Student: The target is an XRE family transcriptional regulator from Bacteroidales: MKFCDYIRQHRESLGLAQKELAEVLSVDVPMYSRYERGQRPLKEEHIPILASKLKVDCGELRKMWIADKVLSVVNEEEDASDILNIVAENINDGKKSDYGN

The starting minibinder is: QNEAIALYKRENEEEFRELIRQIKDIMNQLEDVDPELVDEFYDYEEFVRMAETPEEYDKYMKKLKEVKKKVKKELKKEKAQ

Here is the predicted structure of the unmutated complex.
């Protein structure tokens, strides 16, 4: 599920208007409409506020937000899957690096 | 040529900024705004900023004024309900 669809579905399930989300995020209503339709990425400072208002876990929402940004960078690449595997290997190598001895 | 349009934009900047403010003011009163009007608003705002001639500038300023009328109608509809 796309990040923006997740946000919209949770807002609608709570019966909240777009204006209510715009107000807590301190953005204009038309700008919130663009965020919710995936035309603009939300800013990092918006994530904890949005998670609180939508009653979803902030850590999970932040992971989805970052994953959506990564997807937008690689989505047009023919080798997007291979590129992401390289990233995953580099992350795992850093975590498996044992410097204790 | 670039200096001519730059001067035209500067001379008309206050009207442009006021129009943008008025449209946002109306949109901020709506509980949910028509997404087509949101797209038109931001597209025409950008087209005014990127205009290369006074004729293009005035064309897209006119389009913004049309958006303002449409969002006023949407607000009246919402308040009547």
């Amino acid at each position: 599920m796309k990040f923006c669809d997740y946000i919209r579905q949770h807002r609608e399930s709570l019966g909240l208007a777009q204006k209510e989300l715009a107000e807590v995020l301190s953005v204009d209503v038309p700008m919130y409409s663009r965020y919710e339709r995936g035309q603009r990425p939300l800013k990092e400072e918006h994530i904890p506020i949005l998670a609180s208002k939508l009653k979803v876990d902030c850590g999970e929402l932040r992971k989805m937000w970052i994953a959506d940004k990564v997807l937008s960078v690689v989505n047009e690449e023919e080798d997007a899957s291979d590129i992401l595997n390289i990233v995953a290997e580099n992350i795992n190598d850093g975590k498996k690096s044992d410097y204790g001895n | 040529q670039n200096e001519a349009i730059a001067l035209y934009k500067r001379e008309n900047e206050e009207e442009f900024r006021e129009l943008i403010r008025q449209i946002k003011d109306i949109m901020n009163q709506l509980e949910d705004v028509d997404p087509e009007l949101v797209d038109e608003f931001y597209d025409y705002e950008e087209f005014v900023r990127m205009a290369e001639t006074p004729e293009e500038y005035d064309k897209y300023m006119k389009k913004l004024k049309e958006v303002k009328k449409k969002v006023k109608k949407e607000l009246k509809k919402e308040k009547a309900q």

Tutor: All structures and effects on binding here are computed predictions, not measurements.

Student: Binder D32 forms a salt bridge with target R11 and a hydrogen bond to the target's Q18 backbone. Should I expect D to Y at position 32 to change binding?

Tutor: Yes, predicted binding is far worse, with no reliable pose. The ring may be too bulky for this loop site.

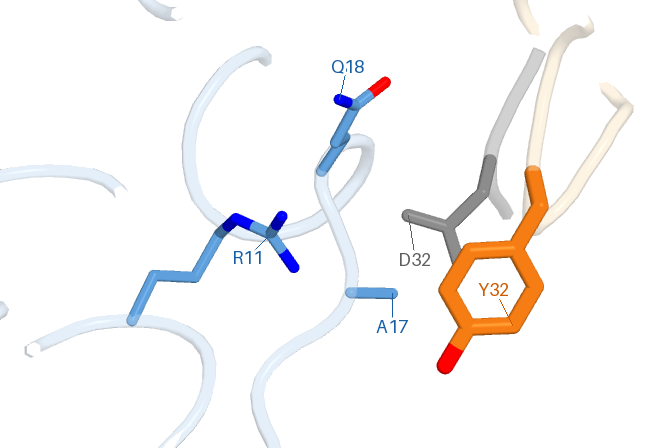
D to Y at position 32, overlaid on the earlier pose, with the old side chain gray, the new orange, and target R11, A17 and Q18 blue. Throughout, dashed lines are the polar contacts of just the one model drawn; the text follows the consensus of the predictions, so the two can differ.

Student: Binder E31 touches target A17 and bonds backbone to backbone with Q18 and K19. Does E to Y at position 31, with D to Q at position 32, improve binding?

Tutor: No, modelled binding declines sharply, and the pose is uncertain. Either mutation could disturb the loop's fit.

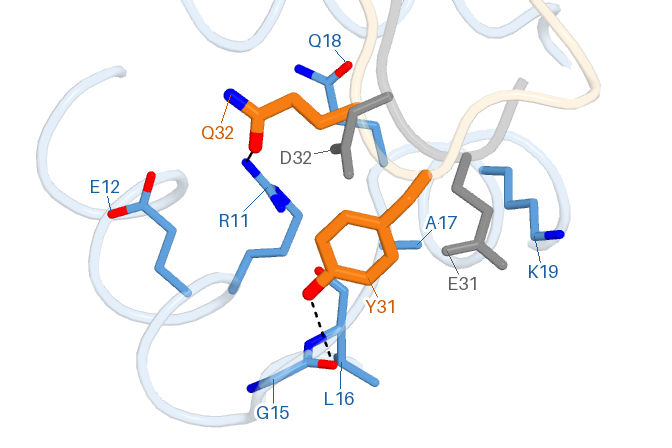
E to Y at position 31 and D to Q at position 32, near target R11, A17, Q18 and K19.

Student: Binder K24 pairs with target D28, while binder D39 pairs with target R37 and hydrogen-bonds to Q39. Is K to L at position 24, with D to P at position 39, an improvement?

Tutor: No, the prediction is neither better nor worse. Leucine rests against target D28 and proline only grazes R37, suggesting both salt bridges are dispensable.

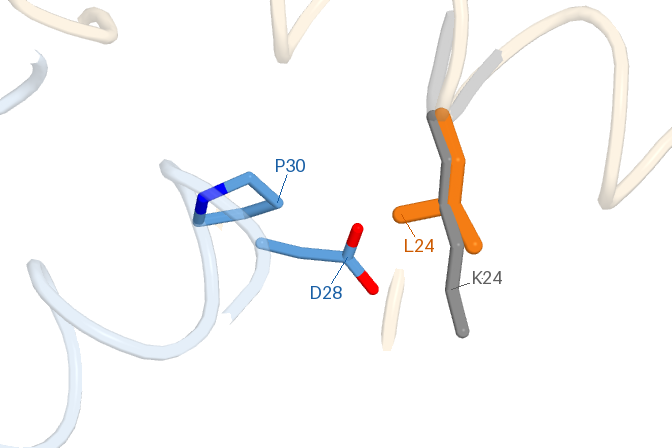
K to L at position 24, near target D28 and P30.

Student: Is the mutant with K to G at position 24, removing that side chain, stronger or weaker than the running best?

Tutor: Neither, it is predicted to be about on par. Glycine makes no lasting contact, while binder D32 gains one with target A17. The lysine apparently adds little.

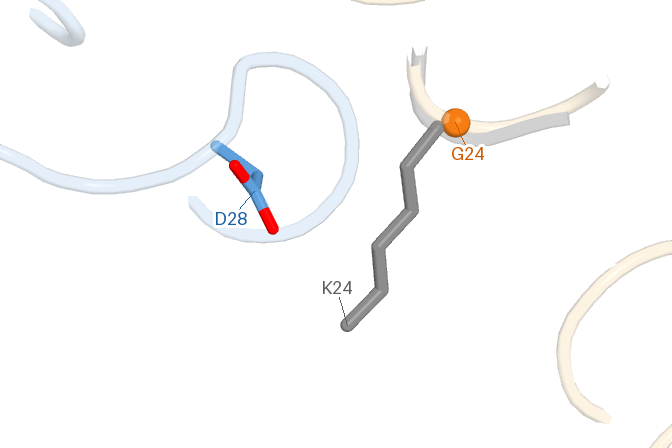
K to G at position 24, near target D28.

Student: Binder V38, in the second helix, sits against target P30 and R34. After V to L at position 38, how well does it bind?

Tutor: Probably far less well. No dependable pose emerges, perhaps because the space is too tight for leucine.

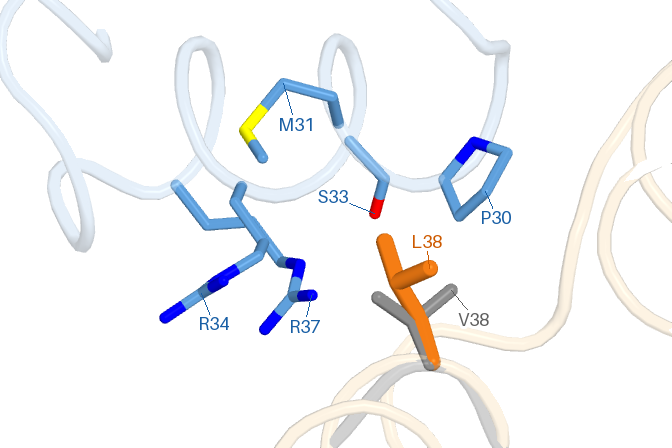
V to L at position 38, overlaid on the earlier pose near target P30 and R34.

Student: Binder Y42 lies against target P30, M31 and R34. Does Y to D at position 42 leave binding intact?

Tutor: No, predicted binding worsens, with no clear placement. A short, charged side chain probably cannot cover this largely nonpolar patch.

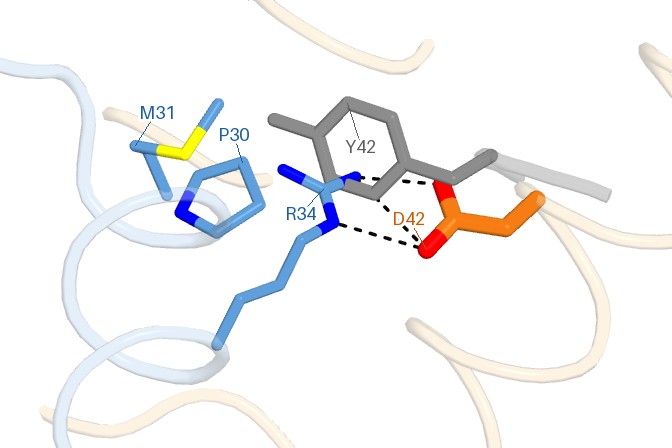
Y to D at position 42, near target P30, M31 and R34.

Student: Binder V33 touches target V29. Does V to A at position 33 improve binding, alongside D to A at position 39, the partner of target R37?

Tutor: No, computed binding falls steeply, leaving no trustworthy pose. Since an earlier mutant tolerates losing D39, I suspect the lost valine packing, though neither mutation is isolated.

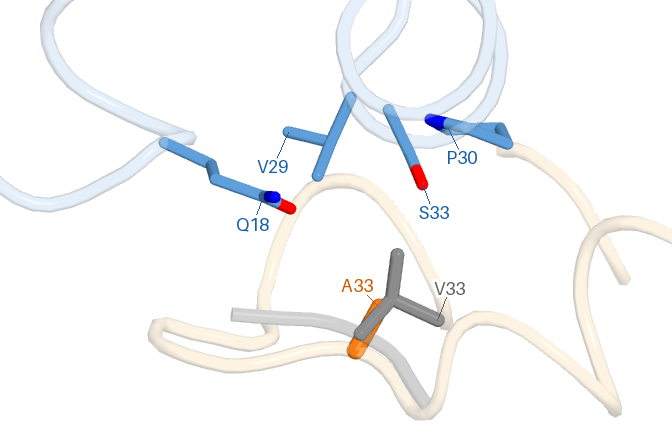
V to A at position 33, overlaid on the earlier pose near target Q18 and V29.

Student: Binder L30, in the loop, only brushes target K19 and V29. Is L to T at position 30 an improvement?

Tutor: No, a large predicted regression, with an unsettled pose. Its target contacts don't explain that; leucine may support the loop's shape.

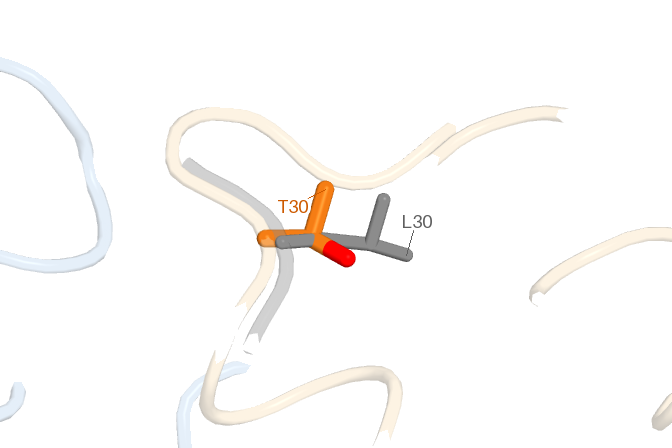
L to T at position 30, with no target residue close enough to draw.

Student: Back to binder E31, beside target A17, Q18 and K19. Is E to N at position 31 stronger or weaker?

Tutor: Far stronger in the prediction, so it becomes the running best. Asparagine keeps the same packing and backbone bonds, so contacts don't explain the gain. It may favor the loop conformation those bonds need.

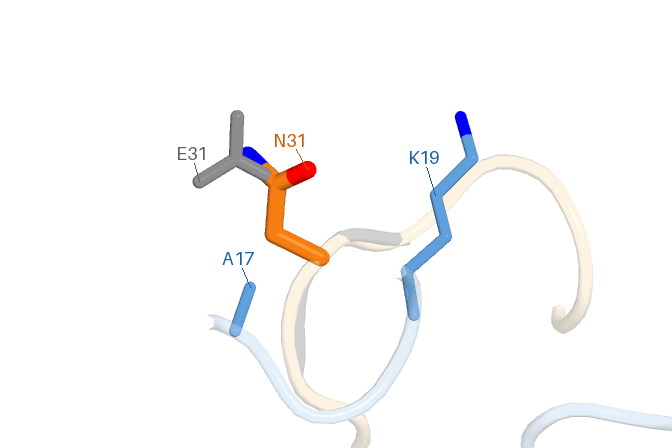
E to N at position 31, near target A17 and K19.

Student: Binder Y42 now also hydrogen-bonds to the target's M31 backbone. After Y to F at position 42, how well does it bind?

Tutor: Probably about as well, and tyrosine stays. Phenylalanine loses that bond but still covers target P30, M31 and R34, so the ring seems to matter more than the hydroxyl.

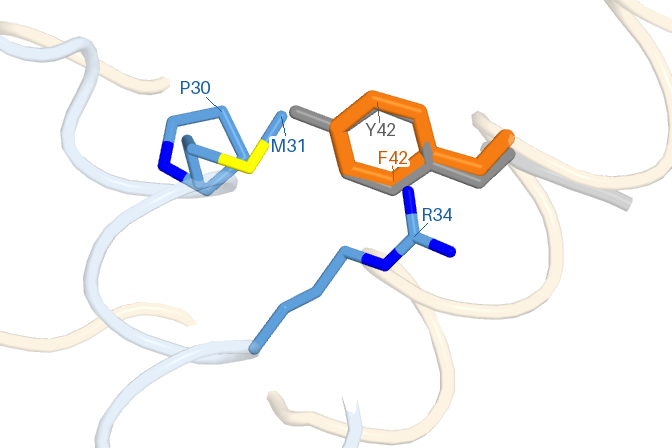
Y to F at position 42, near target P30, M31 and R34.

Student: Binder M27, in the first helix, leans on target P30. Should M to V at position 27 change binding?

Tutor: Yes, much for the worse in the model, without a convincing pose. Valine may be too short to reach, and its branching suits helices less well.

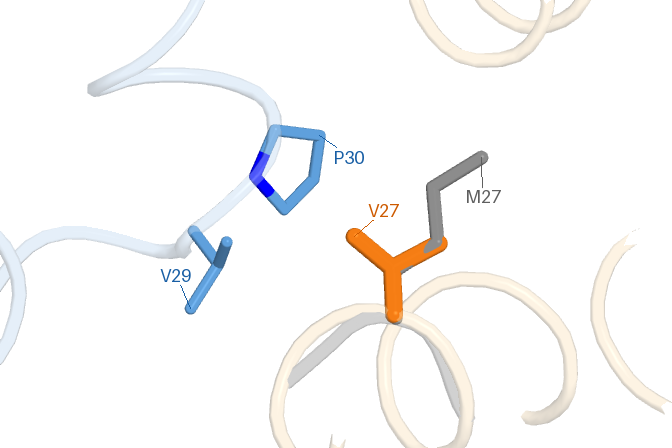
M to V at position 27, overlaid on the earlier pose near target V29 and P30.

Student: Binder V38 and Y42 both contact target P30 and R34. Does V to L at position 38, with Y to M at position 42, improve binding?

Tutor: No, expected binding drops greatly, and placement is unreliable. The leucine, harmful alone earlier, could be enough to explain it.

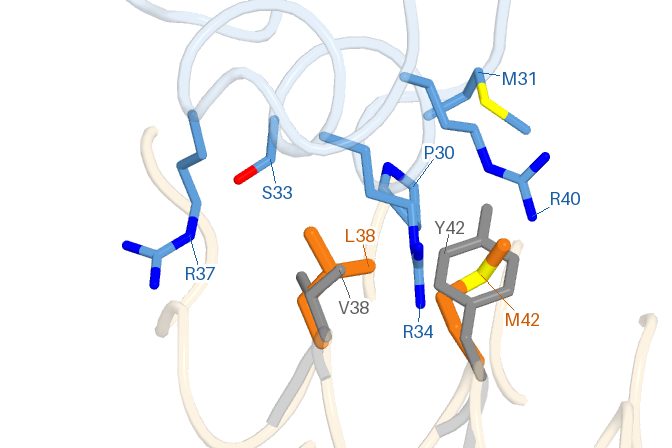
V to L at position 38 and Y to M at position 42, near target P30, M31, S33 and R34.

Student: Binder D32 engages target R11 and Q18, and binder P35 touches target R37. Is D to N at position 32, with P to A at position 35, an improvement?

Tutor: Yes, a predicted improvement, and both carry forward. Asparagine gives up the salt bridge but nestles against target A17 and Q18, keeping the bond to Q18's backbone. Alanine still meets target R37, and binder V33 gains a backbone hydrogen bond to target Q18. The loop may sit better, though either mutation could be responsible.

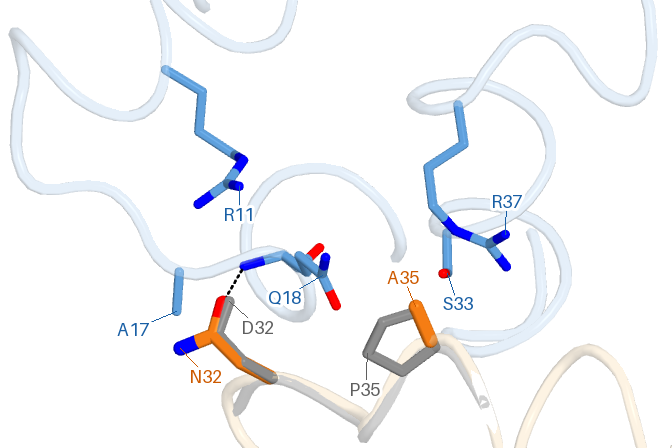
D to N at position 32 and P to A at position 35, near target R11, A17, Q18 and R37.

Student: Binder L30 skims target K19 and V29, and binder A35 meets target R37. Is L to M at position 30, with A to Y at position 35, stronger or weaker?

Tutor: Weaker, as modelled. Methionine remains peripheral, while tyrosine adds contact with target R8 and a hydrogen bond to E36. However, binder N28 loses its hydrogen bond to target D28, and binder V38 and Y42 lose target R34 and M31 respectively, suggesting the binder shifts.

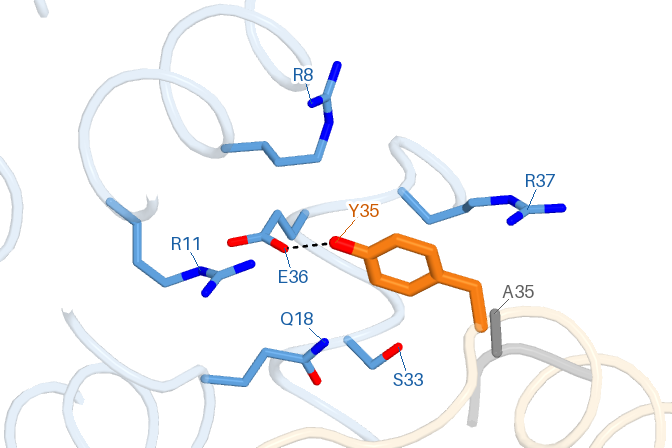
A to Y at position 35, near target R8, E36 and R37.

Student: Binder K24 still pairs with target D28. After K to T at position 24, how well does it bind?

Tutor: Probably better, making this the running best. Threonine rests against target D28 without a salt bridge. Its compact, polar shape may fit there, since the leucine and glycine mutants of the starting design show no gain.

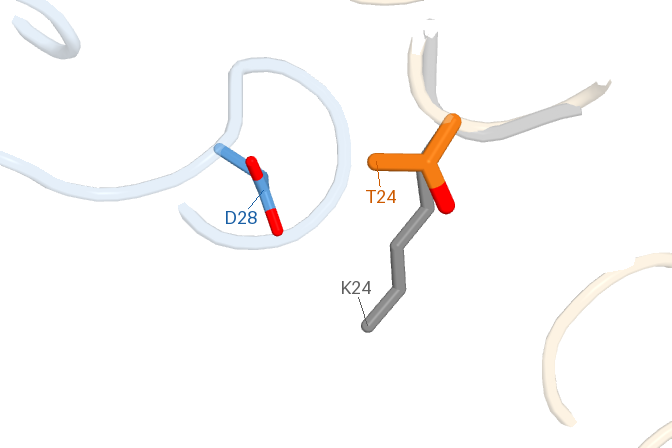
K to T at position 24, near target D28.

Student: Should A to K at position 35, which touches target R37, leave binding intact?

Tutor: No, predicted binding worsens. Lysine keeps that contact, but its length or positive charge may be unwelcome beside arginine.

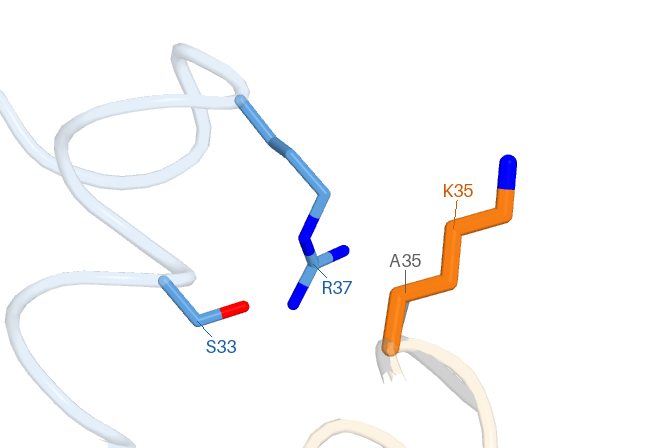
A to K at position 35, near target S33 and R37.

Student: Binder N32 touches target A17 and bonds to Q18's backbone. Does N to L at position 32 improve binding?

Tutor: No, computed binding declines severely, with no credible pose. Leucine's side chain cannot form that hydrogen bond, which probably anchors the loop.

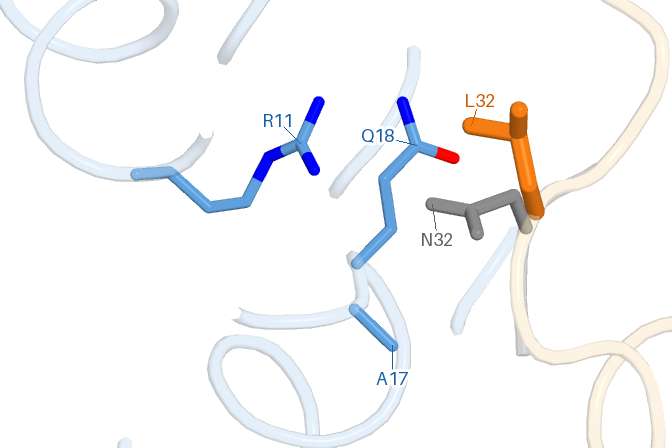
N to L at position 32, near target R11, A17 and Q18.

Student: Is A to Y at position 35 alone, against target R37, an improvement?

Tutor: No, a predicted regression. Tyrosine keeps target R37 and bonds to E36, but binder N31 loses contact with target A17. Bulk here may displace the loop.

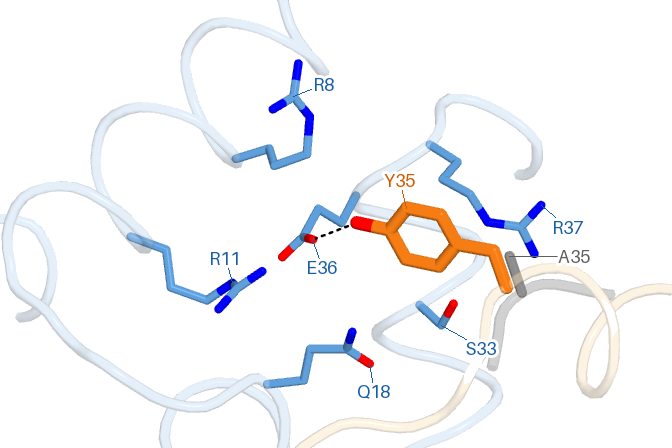
A to Y at position 35, near target E36 and R37.

Student: Which design is best overall?

Tutor: The one combining K to T at position 24, E to N at position 31, D to N at position 32 and P to A at position 35. It is predicted to bind far better than the start: QNEAIALYKRENEEEFRELIRQITDIMNQLNNVDAELVDEFYDYEEFVRMAETPEEYDKYMKKLKEVKKKVKKELKKEKAQ

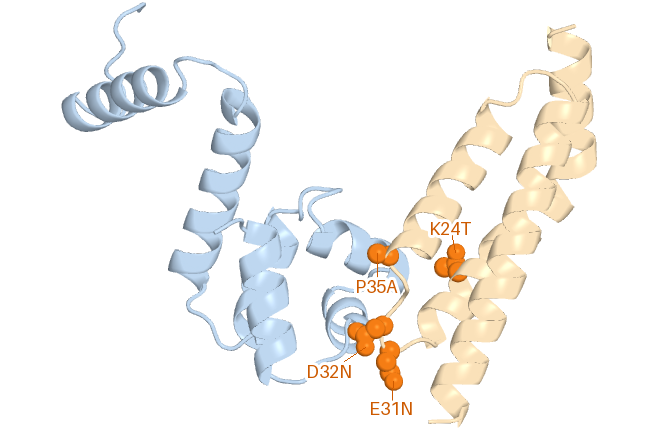
The final complex, with the target pale blue, the binder pale orange and the mutated side chains as orange spheres.

Student: What does this target want from a binder?

Tutor: The predictions favor a loop that hydrogen-bonds to the target's Q18 and K19 backbone, with asparagines at binder positions 31 and 32, flanked by L30 and probably V33. Around target P30, they favor nonpolar packing from binder M27, a compact V38 and an aromatic ring at 42. Small side chains suit the remaining sites: threonine at 24 against target D28, and alanine at 35 against target R37. Binder N28 and D39 supply polar contacts, though N28 is never varied and D39 appears replaceable.

They disfavor bulky or nonpolar residues at binder position 32, large ones at 35, leucine at 38, and the shorter replacements tried at 27, 30 and 42. Close fit and backbone hydrogen bonds appear to count for more than salt bridges.